The target was a cupin domain protein.

Target sequence: MSKHKTMTDRQQIAADWAARGFSCELWTDPPGQRWEGFTHATDEVVIVLEGEMEFEVEGQVHHPQPGEELFIPAGASHSARNIGGQTARWLYGYGAGHEE

Starting antibody Fv, numbered sequentially along each chain (H:, heavy; L:, light; target residues unprefixed): VH: EVQLVESGGGLVQPGGSLRLSCAASGFMENYYMFTWVRQAPGKGLEWIGYIIYSPGNTYYASWAKSRSTISRDTSKNTVYLQMGSLRAEDMAVYYCARNRPHYSRSLRAWGQGTTVTVSS VL: AIRMTQSPSSFSASTGDRVTITCQASESVWDYLSWYQQKPGKAPKLLIYYADKLRSGVPSRFSGSGSGTDFTLTISSLQPEDFATYYCAQPDEDSPQGLVFGGGTKVEIK

Modelled complex:
Amino acid sequence: MSKHKTMTDRQQIAADWAARGFSCELWTDPPGQRWEGFTHATDEVVIVLEGEMEFEVEGQVHHPQPGEELFIPAGASHSARNIGGQTARWLYGYGAGHEE
Amino acid sequence: EVQLVESGGGLVQPGGSLRLSCAASGFMENYYMFTWVRQAPGKGLEWIGYIIYSPGNTYYASWAKSRSTISRDTSKNTVYLQMGSLRAEDMAVYYCARNRPHYSRSLRAWGQGTTVTVSS
Amino acid sequence: AIRMTQSPSSFSASTGDRVTITCQASESVWDYLSWYQQKPGKAPKLLIYYADKLRSGVPSRFSGSGSGTDFTLTISSLQPEDFATYYCAQPDEDSPQGLVFGGGTKVEIK
Repeated sequence: MSKHKTMTDRQQIAADWAARGFSCELWTDPPGQRWEGFTHATDEVVIVLEGEMEFEVEGQVHHPQPGEELFIPAGASHSARNIGGQTARWLYGYGAGHEE
Repeated sequence: EVQLVESGGGLVQPGGSLRLSCAASGFMENYYMFTWVRQAPGKGLEWIGYIIYSPGNTYYASWAKSRSTISRDTSKNTVYLQMGSLRAEDMAVYYCARNRPHYSRSLRAWGQGTTVTVSS
Repeated sequence: AIRMTQSPSSFSASTGDRVTITCQASESVWDYLSWYQQKPGKAPKLLIYYADKLRSGVPSRFSGSGSGTDFTLTISSLQPEDFATYYCAQPDEDSPQGLVFGGGTKVEIK
């Protein structure tokens, strides 16, 4: 059930991000997962598909709603935390110059 | 350039257990993700599970869940796979691989593997 | 879980041939498909990610194409070092960060 709806949302978001020069990949975090103090040289966009995530960007805390885009500027220190009681699923995309 | 070196393979008896190591050279980031993949002789690649190096969360393929444990020792930059109740079908080359989370799920760094032989 | 079907399972080819390998997913995976090369006795190595993005250092004779459920790896002019087994792989949405590998395609010298 949720898999089919999630796939549809990903397709639309991936197309929108591609038109703006961003990649798009799914990330899944179990309850309590934290990722602290990341930095990268390219701009990043994030959308939560499912669950409750907290993103801290340069010390400022954000709680984006499902479907709400959050922009993380190149070079910004940021953290991502699953603060909900269930698995969180979210998309991330990197802009031009991204090296994998 | 990171290198991953698996060790701990060898001959085991059916019903026995194994403990494999994956030592990472160079700097270890808390956010790295390590995946164990195996390959039976003449067969394809089979995913076993992964560990997120910090805080240590693990996930397993359903077939592996009941008898496998993936762990790490941060003082040794090493990830482990423990597997019990070994059977002939567990005979394989075991690889560890690594990626950066929130970057790509593609496994960019691979060890050369360690071979587990299960005797009869 | 999503199944990956690779074809053919094996075939013979000559140096200089154009080689095409296909991979089909049971459900759409968009362009989140990777291709790996494995030579006998060696670990797999990543060639292509996001269906068509060539990893740095991989020869330009390798290319990927496709989206959704149908994907193709092409070697435009087969070289002696390209005789290997090729695997596709994609993330499994139902298993956190899990992987689904295709069954592999062995490319043999004619």

Every structure and effect reported here was computed by a predictive model, and none was measured.

## Mutant 1

H:Y31I had a neutral predicted effect and was not kept. Isoleucine lay against target F38 as tyrosine had, suggesting that this CDR-H1 contact did not require an aromatic ring.

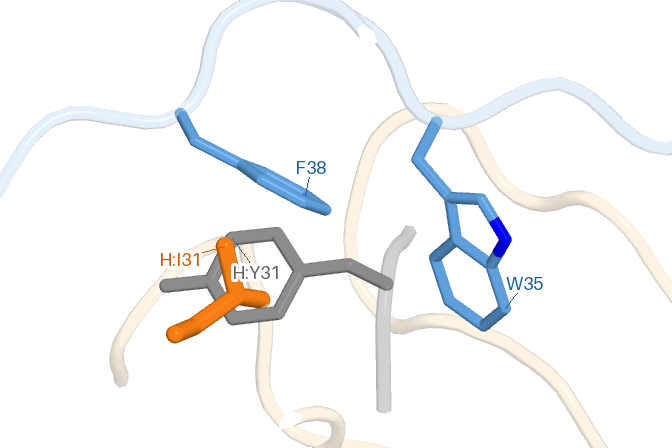
H:Y31I beside W35 and F38, with the old side chain gray, the new one orange and target residues blue. Dashes in these pictures mark polar contacts in a single prediction; the text follows the consensus of the predictions, so the two can differ.

## Mutant 2

L:Y32F left the prediction essentially unchanged and was set aside. Without its hydroxyl, this CDR-L1 ring rested on E25 and L26 instead of R10, apparently an even trade.

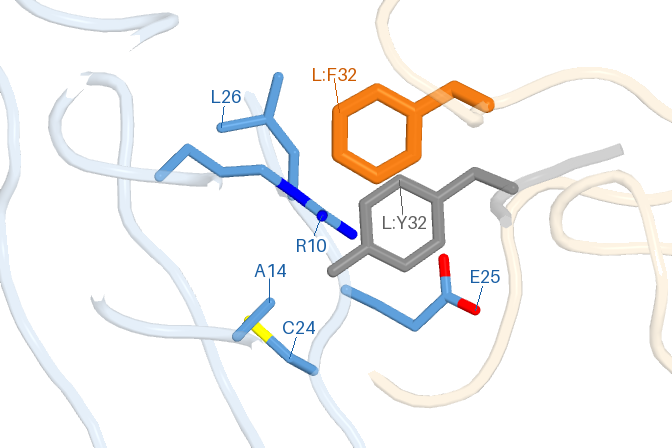
L:Y32F with target R10, E25 and L26.

## Mutant 3

Together, H:Y31F, H:Y103L and H:R105F had a negative predicted effect and were dropped. Previously, H:Y31 had touched F38 and H:R105 had touched W27, while H:Y103 lay against Y94, H98 and E100 and made a backbone hydrogen bond to Y92. The mutant could not be placed reliably, leaving the cause unresolved.

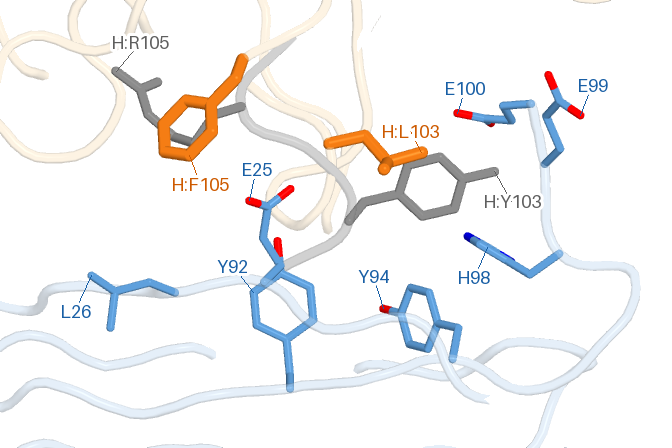
H:Y103L and H:R105F with target E25, Y92, Y94 and E100.

## Mutant 4

For L:E93D, the predicted effect was neutral, and the starting design stayed. The CDR-L3 glutamate had no consistent partner, whereas aspartate formed a salt bridge with K3. Loss of the backbone hydrogen bond from H:Y103 to Y92 may have offset this gain.

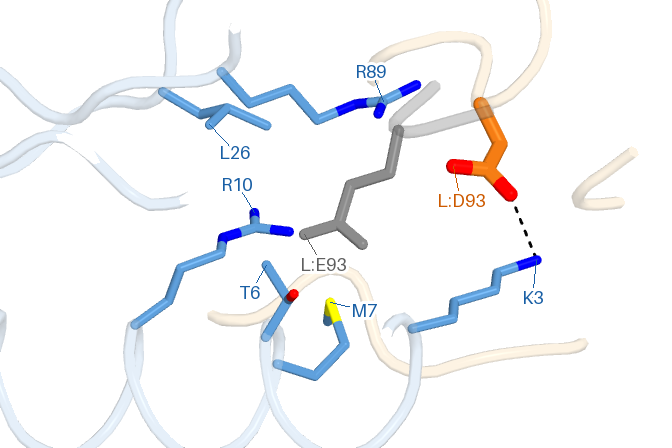
L:E93D with target K3, R10 and R89.

## Mutant 5

The combination of H:Y59F, H:R105Y and H:S106H was negative in the prediction and was discarded. H:Y59 had grazed P30, H:R105 had rested on W27, and H:S106 had lacked a stable contact. No dependable complex emerged to show which edit was unfavorable.

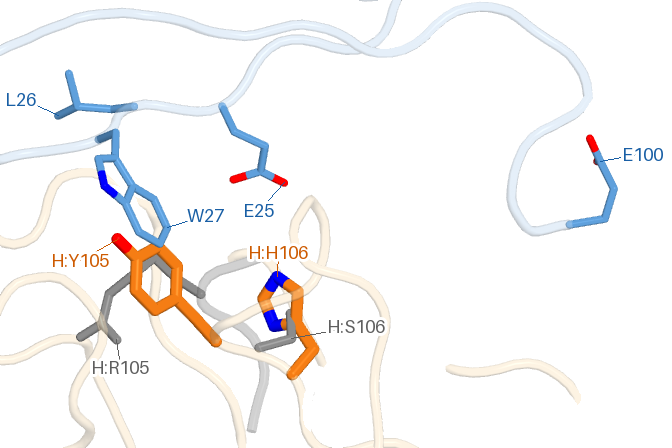
H:R105Y and H:S106H with target E25, L26, W27 and E100.

## Mutant 6

H:P55Q had a positive predicted effect and became the running best. The CDR-H2 proline had only brushed R34, and glutamine extended this light contact to W35 and E36. Replacing proline may have relaxed the loop, but such faint contacts did not explain the gain.

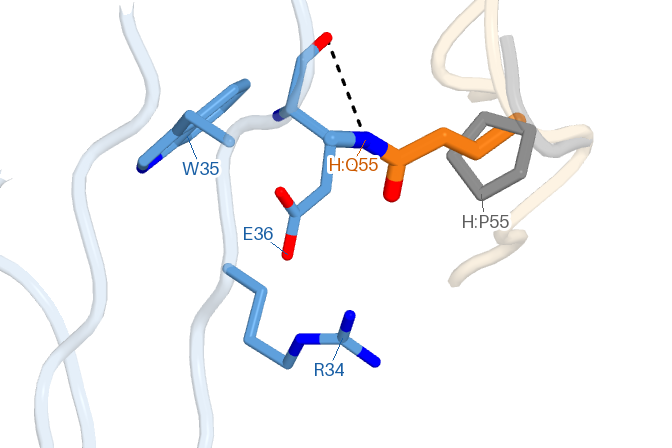
H:P55Q near target R34, W35 and E36, with the old binder superimposed on the new pose.

## Mutant 7

The predicted effect of H:Y103G was negative, so tyrosine stayed. The edit removed a CDR-H3 ring that lay against H98 and E100 in the running best. With no reliable placement of the mutant, lost packing could not be distinguished from altered loop flexibility.

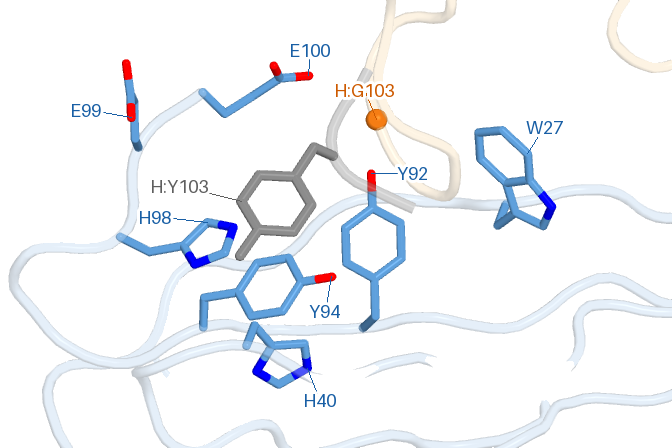
H:Y103G with target Y92, Y94, H98 and E100.

## Mutant 8

H:Y103N also gave a negative predicted effect and was rejected. A small amide replaced the ring that had met H98 and E100, but the modelled complex was too uncertain to reveal what asparagine did there.

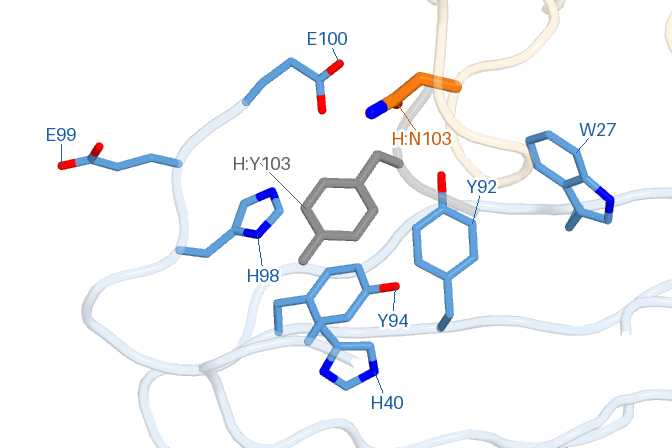
H:Y103N superimposed on the earlier design's pose, near target Y92, H98 and E100.

## Mutant 9

H:Y31W, H:Y103F, H:R108Y and L:Y50R jointly had a negative predicted effect and were not retained. H:W31 still met F38, and H:Y108 grazed E100 as arginine had. L:R50 formed a salt bridge with E25 but lacked tyrosine's hydrogen bonds to Y92 and the L26 backbone.

The binder shifted, with H:F103 settling against W27, W35, F38, Y92 and Y94 while H:P101 lost both tryptophans. Phenylalanine may have competed with its own loop for this aromatic patch, although no edit was isolated.

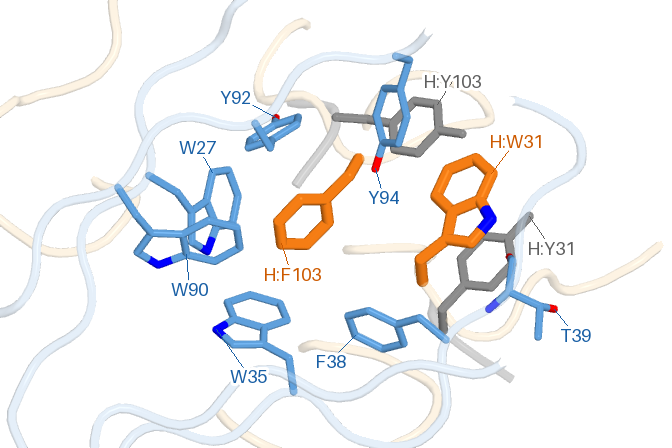
H:Y103F and H:Y31W with target W27, W35, F38, Y92 and Y94.

## Mutant 10

With L:P96Y, the predicted effect was positive, and the edit joined the running best. Proline had contacted P30, whereas tyrosine spread from CDR-L3 across T28, D29, P30 and T87 and hydrogen-bonded to T87. A broad ring with a polar tip plausibly suited this partly polar surface. The binder also moved, gaining a salt bridge from L:E93 to R89 and losing one from L:D31 to R10.

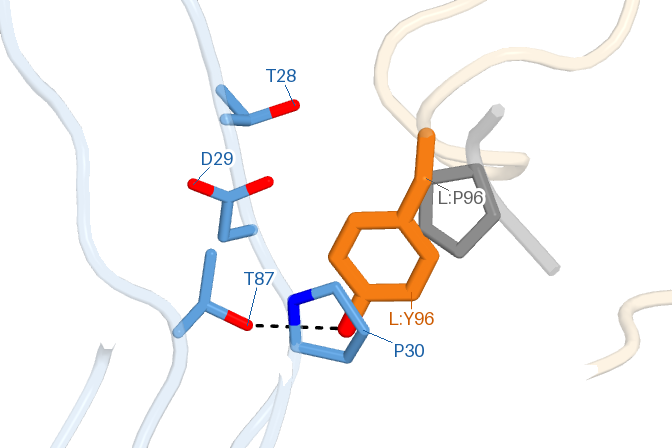
L:P96Y with target T28, D29, P30 and T87.

## Mutant 11

H:N30A, H:N57L, H:Y103L and L:Y50R were collectively neutral in the prediction and were left out. H:A30 remained marginal at E36, H:L57 made fuller contact with Q33, and H:L103 met H40 instead of H98 and E100. Both L:R50 and H:R105 formed salt bridges with E25, showing that new charge pairs need not bring a net gain.

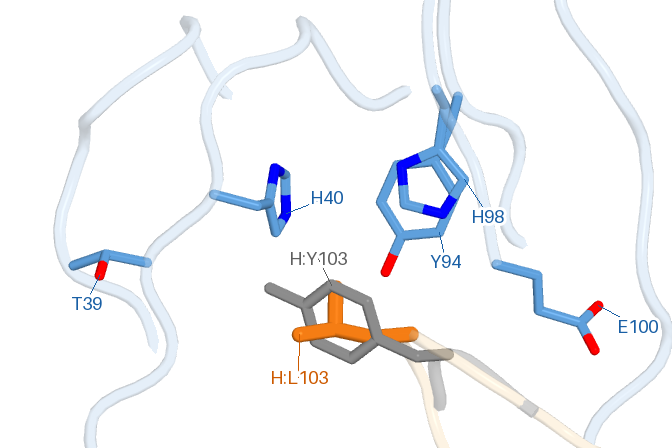
H:Y103L with target H40, H98 and E100.

## Mutant 12

H:R108D produced a negative predicted effect, and arginine was kept. It had rested against E100 in a salt bridge, whereas aspartate found no lasting partner, plausibly because the two acids repelled each other. The binder shifted, and H:P101 lost contact with W27 and W35.

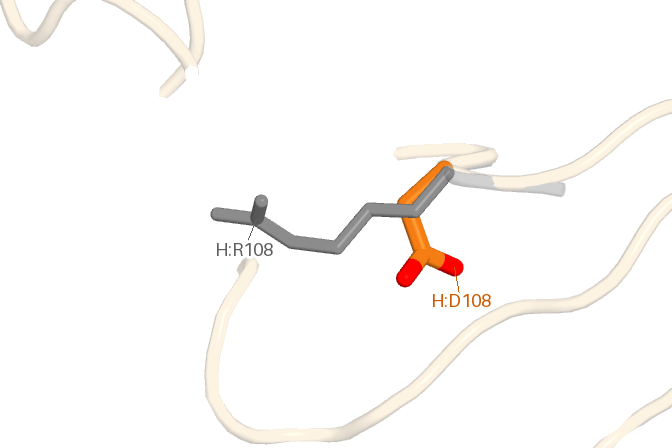
H:R108D with the old binder superimposed on the new pose and no target residue near enough to draw.

## Mutant 13

Combining L:W30Y, L:D31N, L:Y32E and L:E93H gave a positive predicted effect and a new running best. L:Y30 preserved tryptophan's contacts with R10 and Q11, and also lay against M7 and hydrogen-bonded to its backbone. L:N31 brushed R10 and C24, where aspartate had lacked a regular partner.

L:E32 exchanged packing on E25 for a salt bridge with R10, although the like charge of E25 stayed close. L:H93 gave up the R89 salt bridge, kept L26 and added T28. A better fit to the helix bearing M7 and R10 was a possible explanation, but credit belonged to the whole set.

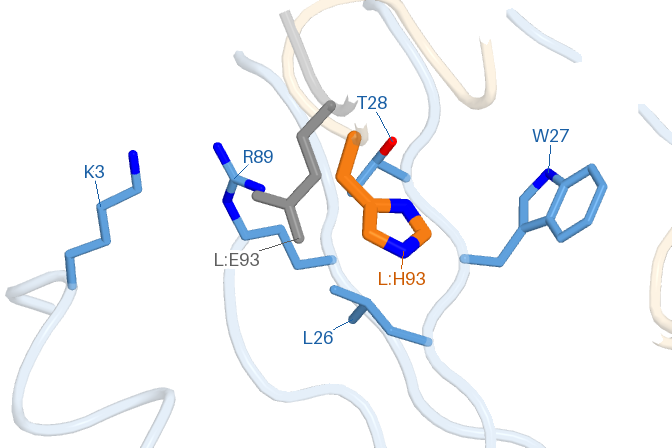
L:E93H with target L26, T28 and R89.

## Mutant 14

H:N57S made no appreciable predicted difference and was not adopted. Asparagine had hydrogen-bonded to Q33, which the shorter serine scarcely reached, and the salt bridge from L:D94 to K3 also disappeared. Neither interaction seemed essential here.

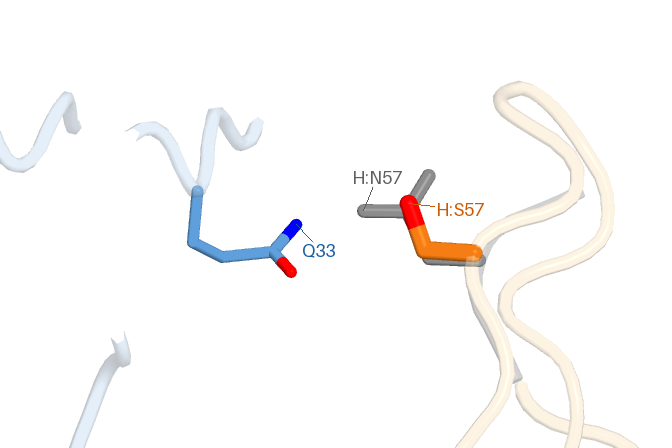
H:N57S beside target Q33.

## Mutant 15

For H:I52V, H:N57S and H:Y103G together, the predicted effect was positive, and all were carried forward. H:V52 maintained packing on W35, and H:S57 maintained the Q33 hydrogen bond. H:G103 lost the ring's contacts with Y94, H98 and E100 but preserved the backbone bond to Y92. Elsewhere, H:M33 reached W35, and H:Q55 gained packing on Q33 and a hydrogen bond to the G32 backbone.

Smaller side chains may have let the heavy chain settle more closely. Since H:N57S alone had been neutral and H:Y103G negative in an earlier background, the benefit appeared to depend on context.

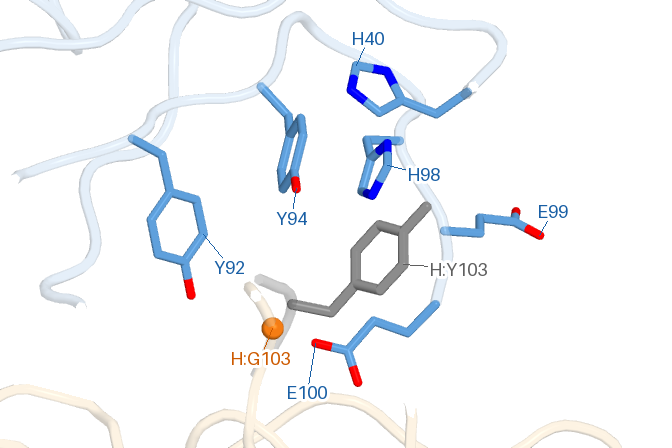
H:Y103G with target H40, Y92, Y94, H98 and E100.

## Mutant 16

H:Y31E, H:Q55E and H:S104N had a negative combined predicted effect, leaving the running best in place. H:E31 still touched F38, but put a charge beside a nonpolar ring. H:E55 gained a salt bridge with R34 while losing hydrogen bonds to the G32 and R34 backbones, perhaps because glutamate lacks glutamine's donor group. H:N104 lost serine's hydrogen bonds to E100 and only skimmed Y92. Any of these changes could have contributed.

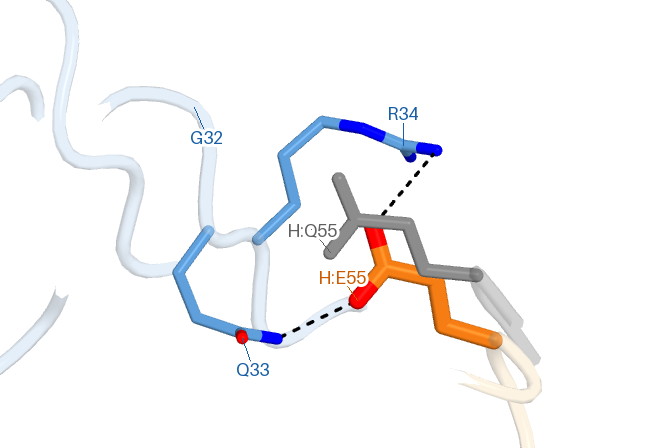
H:Q55E with target G32, Q33 and R34.

## Mutant 17

The reversion L:Y96P had a strongly negative predicted effect and was rejected. Proline retained T28 but lost D29, P30 and T87, including the hydrogen bond. Some heavy-chain contacts with Q33 and Y92 also vanished, suggesting that tyrosine helped position the whole Fv.

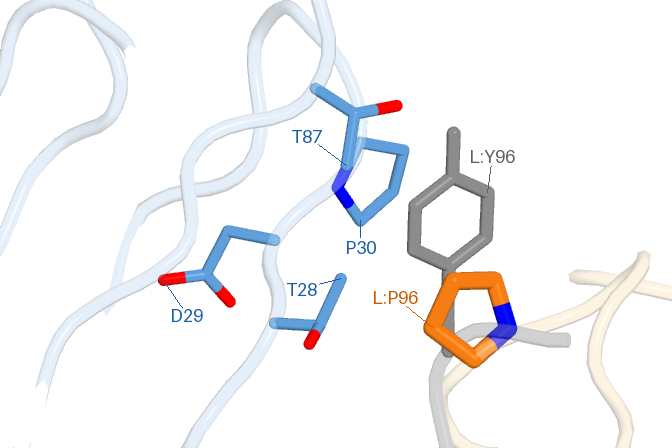
L:Y96P with target T28, D29, P30 and T87.

## The design and the target's preferences

Mutant 15 was the best overall, with a strongly positive predicted effect relative to the start and a confidently modelled interface. It carried H:I52V, H:P55Q, H:N57S, H:Y103G, L:W30Y, L:D31N, L:Y32E, L:E93H and L:P96Y.

Final sequence: VH: EVQLVESGGGLVQPGGSLRLSCAASGFMENYYMFTWVRQAPGKGLEWIGYIVYSQGSTYYASWAKSRSTISRDTSKNTVYLQMGSLRAEDMAVYYCARNRPHGSRSLRAWGQGTTVTVSS VL: AIRMTQSPSSFSASTGDRVTITCQASESVYNELSWYQQKPGKAPKLLIYYADKLRSGVPSRFSGSGSGTDFTLTISSLQPEDFATYYCAQPDHDSYQGLVFGGGTKVEIK

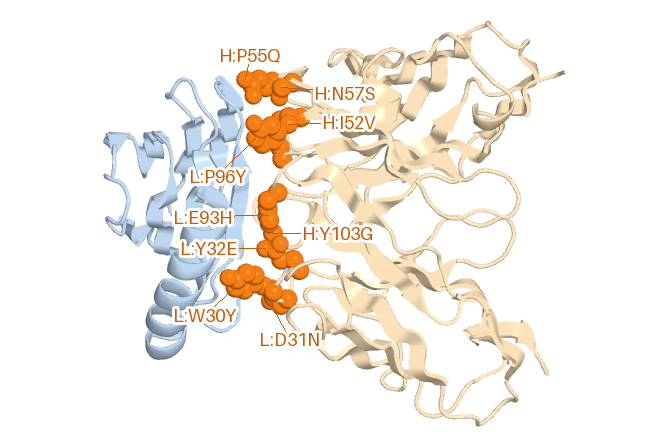
The final complex, with the target pale blue, the binder pale orange and side chains differing from the start as orange spheres.

The predictions most clearly favored tyrosine at L:96 against T28 to P30 and T87, glutamine over proline at H:55 beside G32 to R34, and arginine over aspartate at H:108 opposite E100. Single edits supported each preference.

Contacts and combined edits suggested the rest. The aromatic patch around W27, W35 and F38 favored rings and nonpolar side chains, supplied by H:P101, H:H102, H:Y31, H:M33 and H:V52. Around it, the favored design offered small hydrogen-bonding residues at H:57 and H:104, tyrosine at L:30 against M7 and R10, and acids at L:27, L:32 and L:94 facing K3, R10 and R89.

The predictions disfavored proline at L:96, an acid at H:108, and changes that pulled H:P101 off the tryptophans or cost H:55 its hydrogen bonds to the target backbone. Shrinking H:103 was unfavorable in isolation, and glycine there was favored only alongside other edits, with its backbone bond to Y92 intact.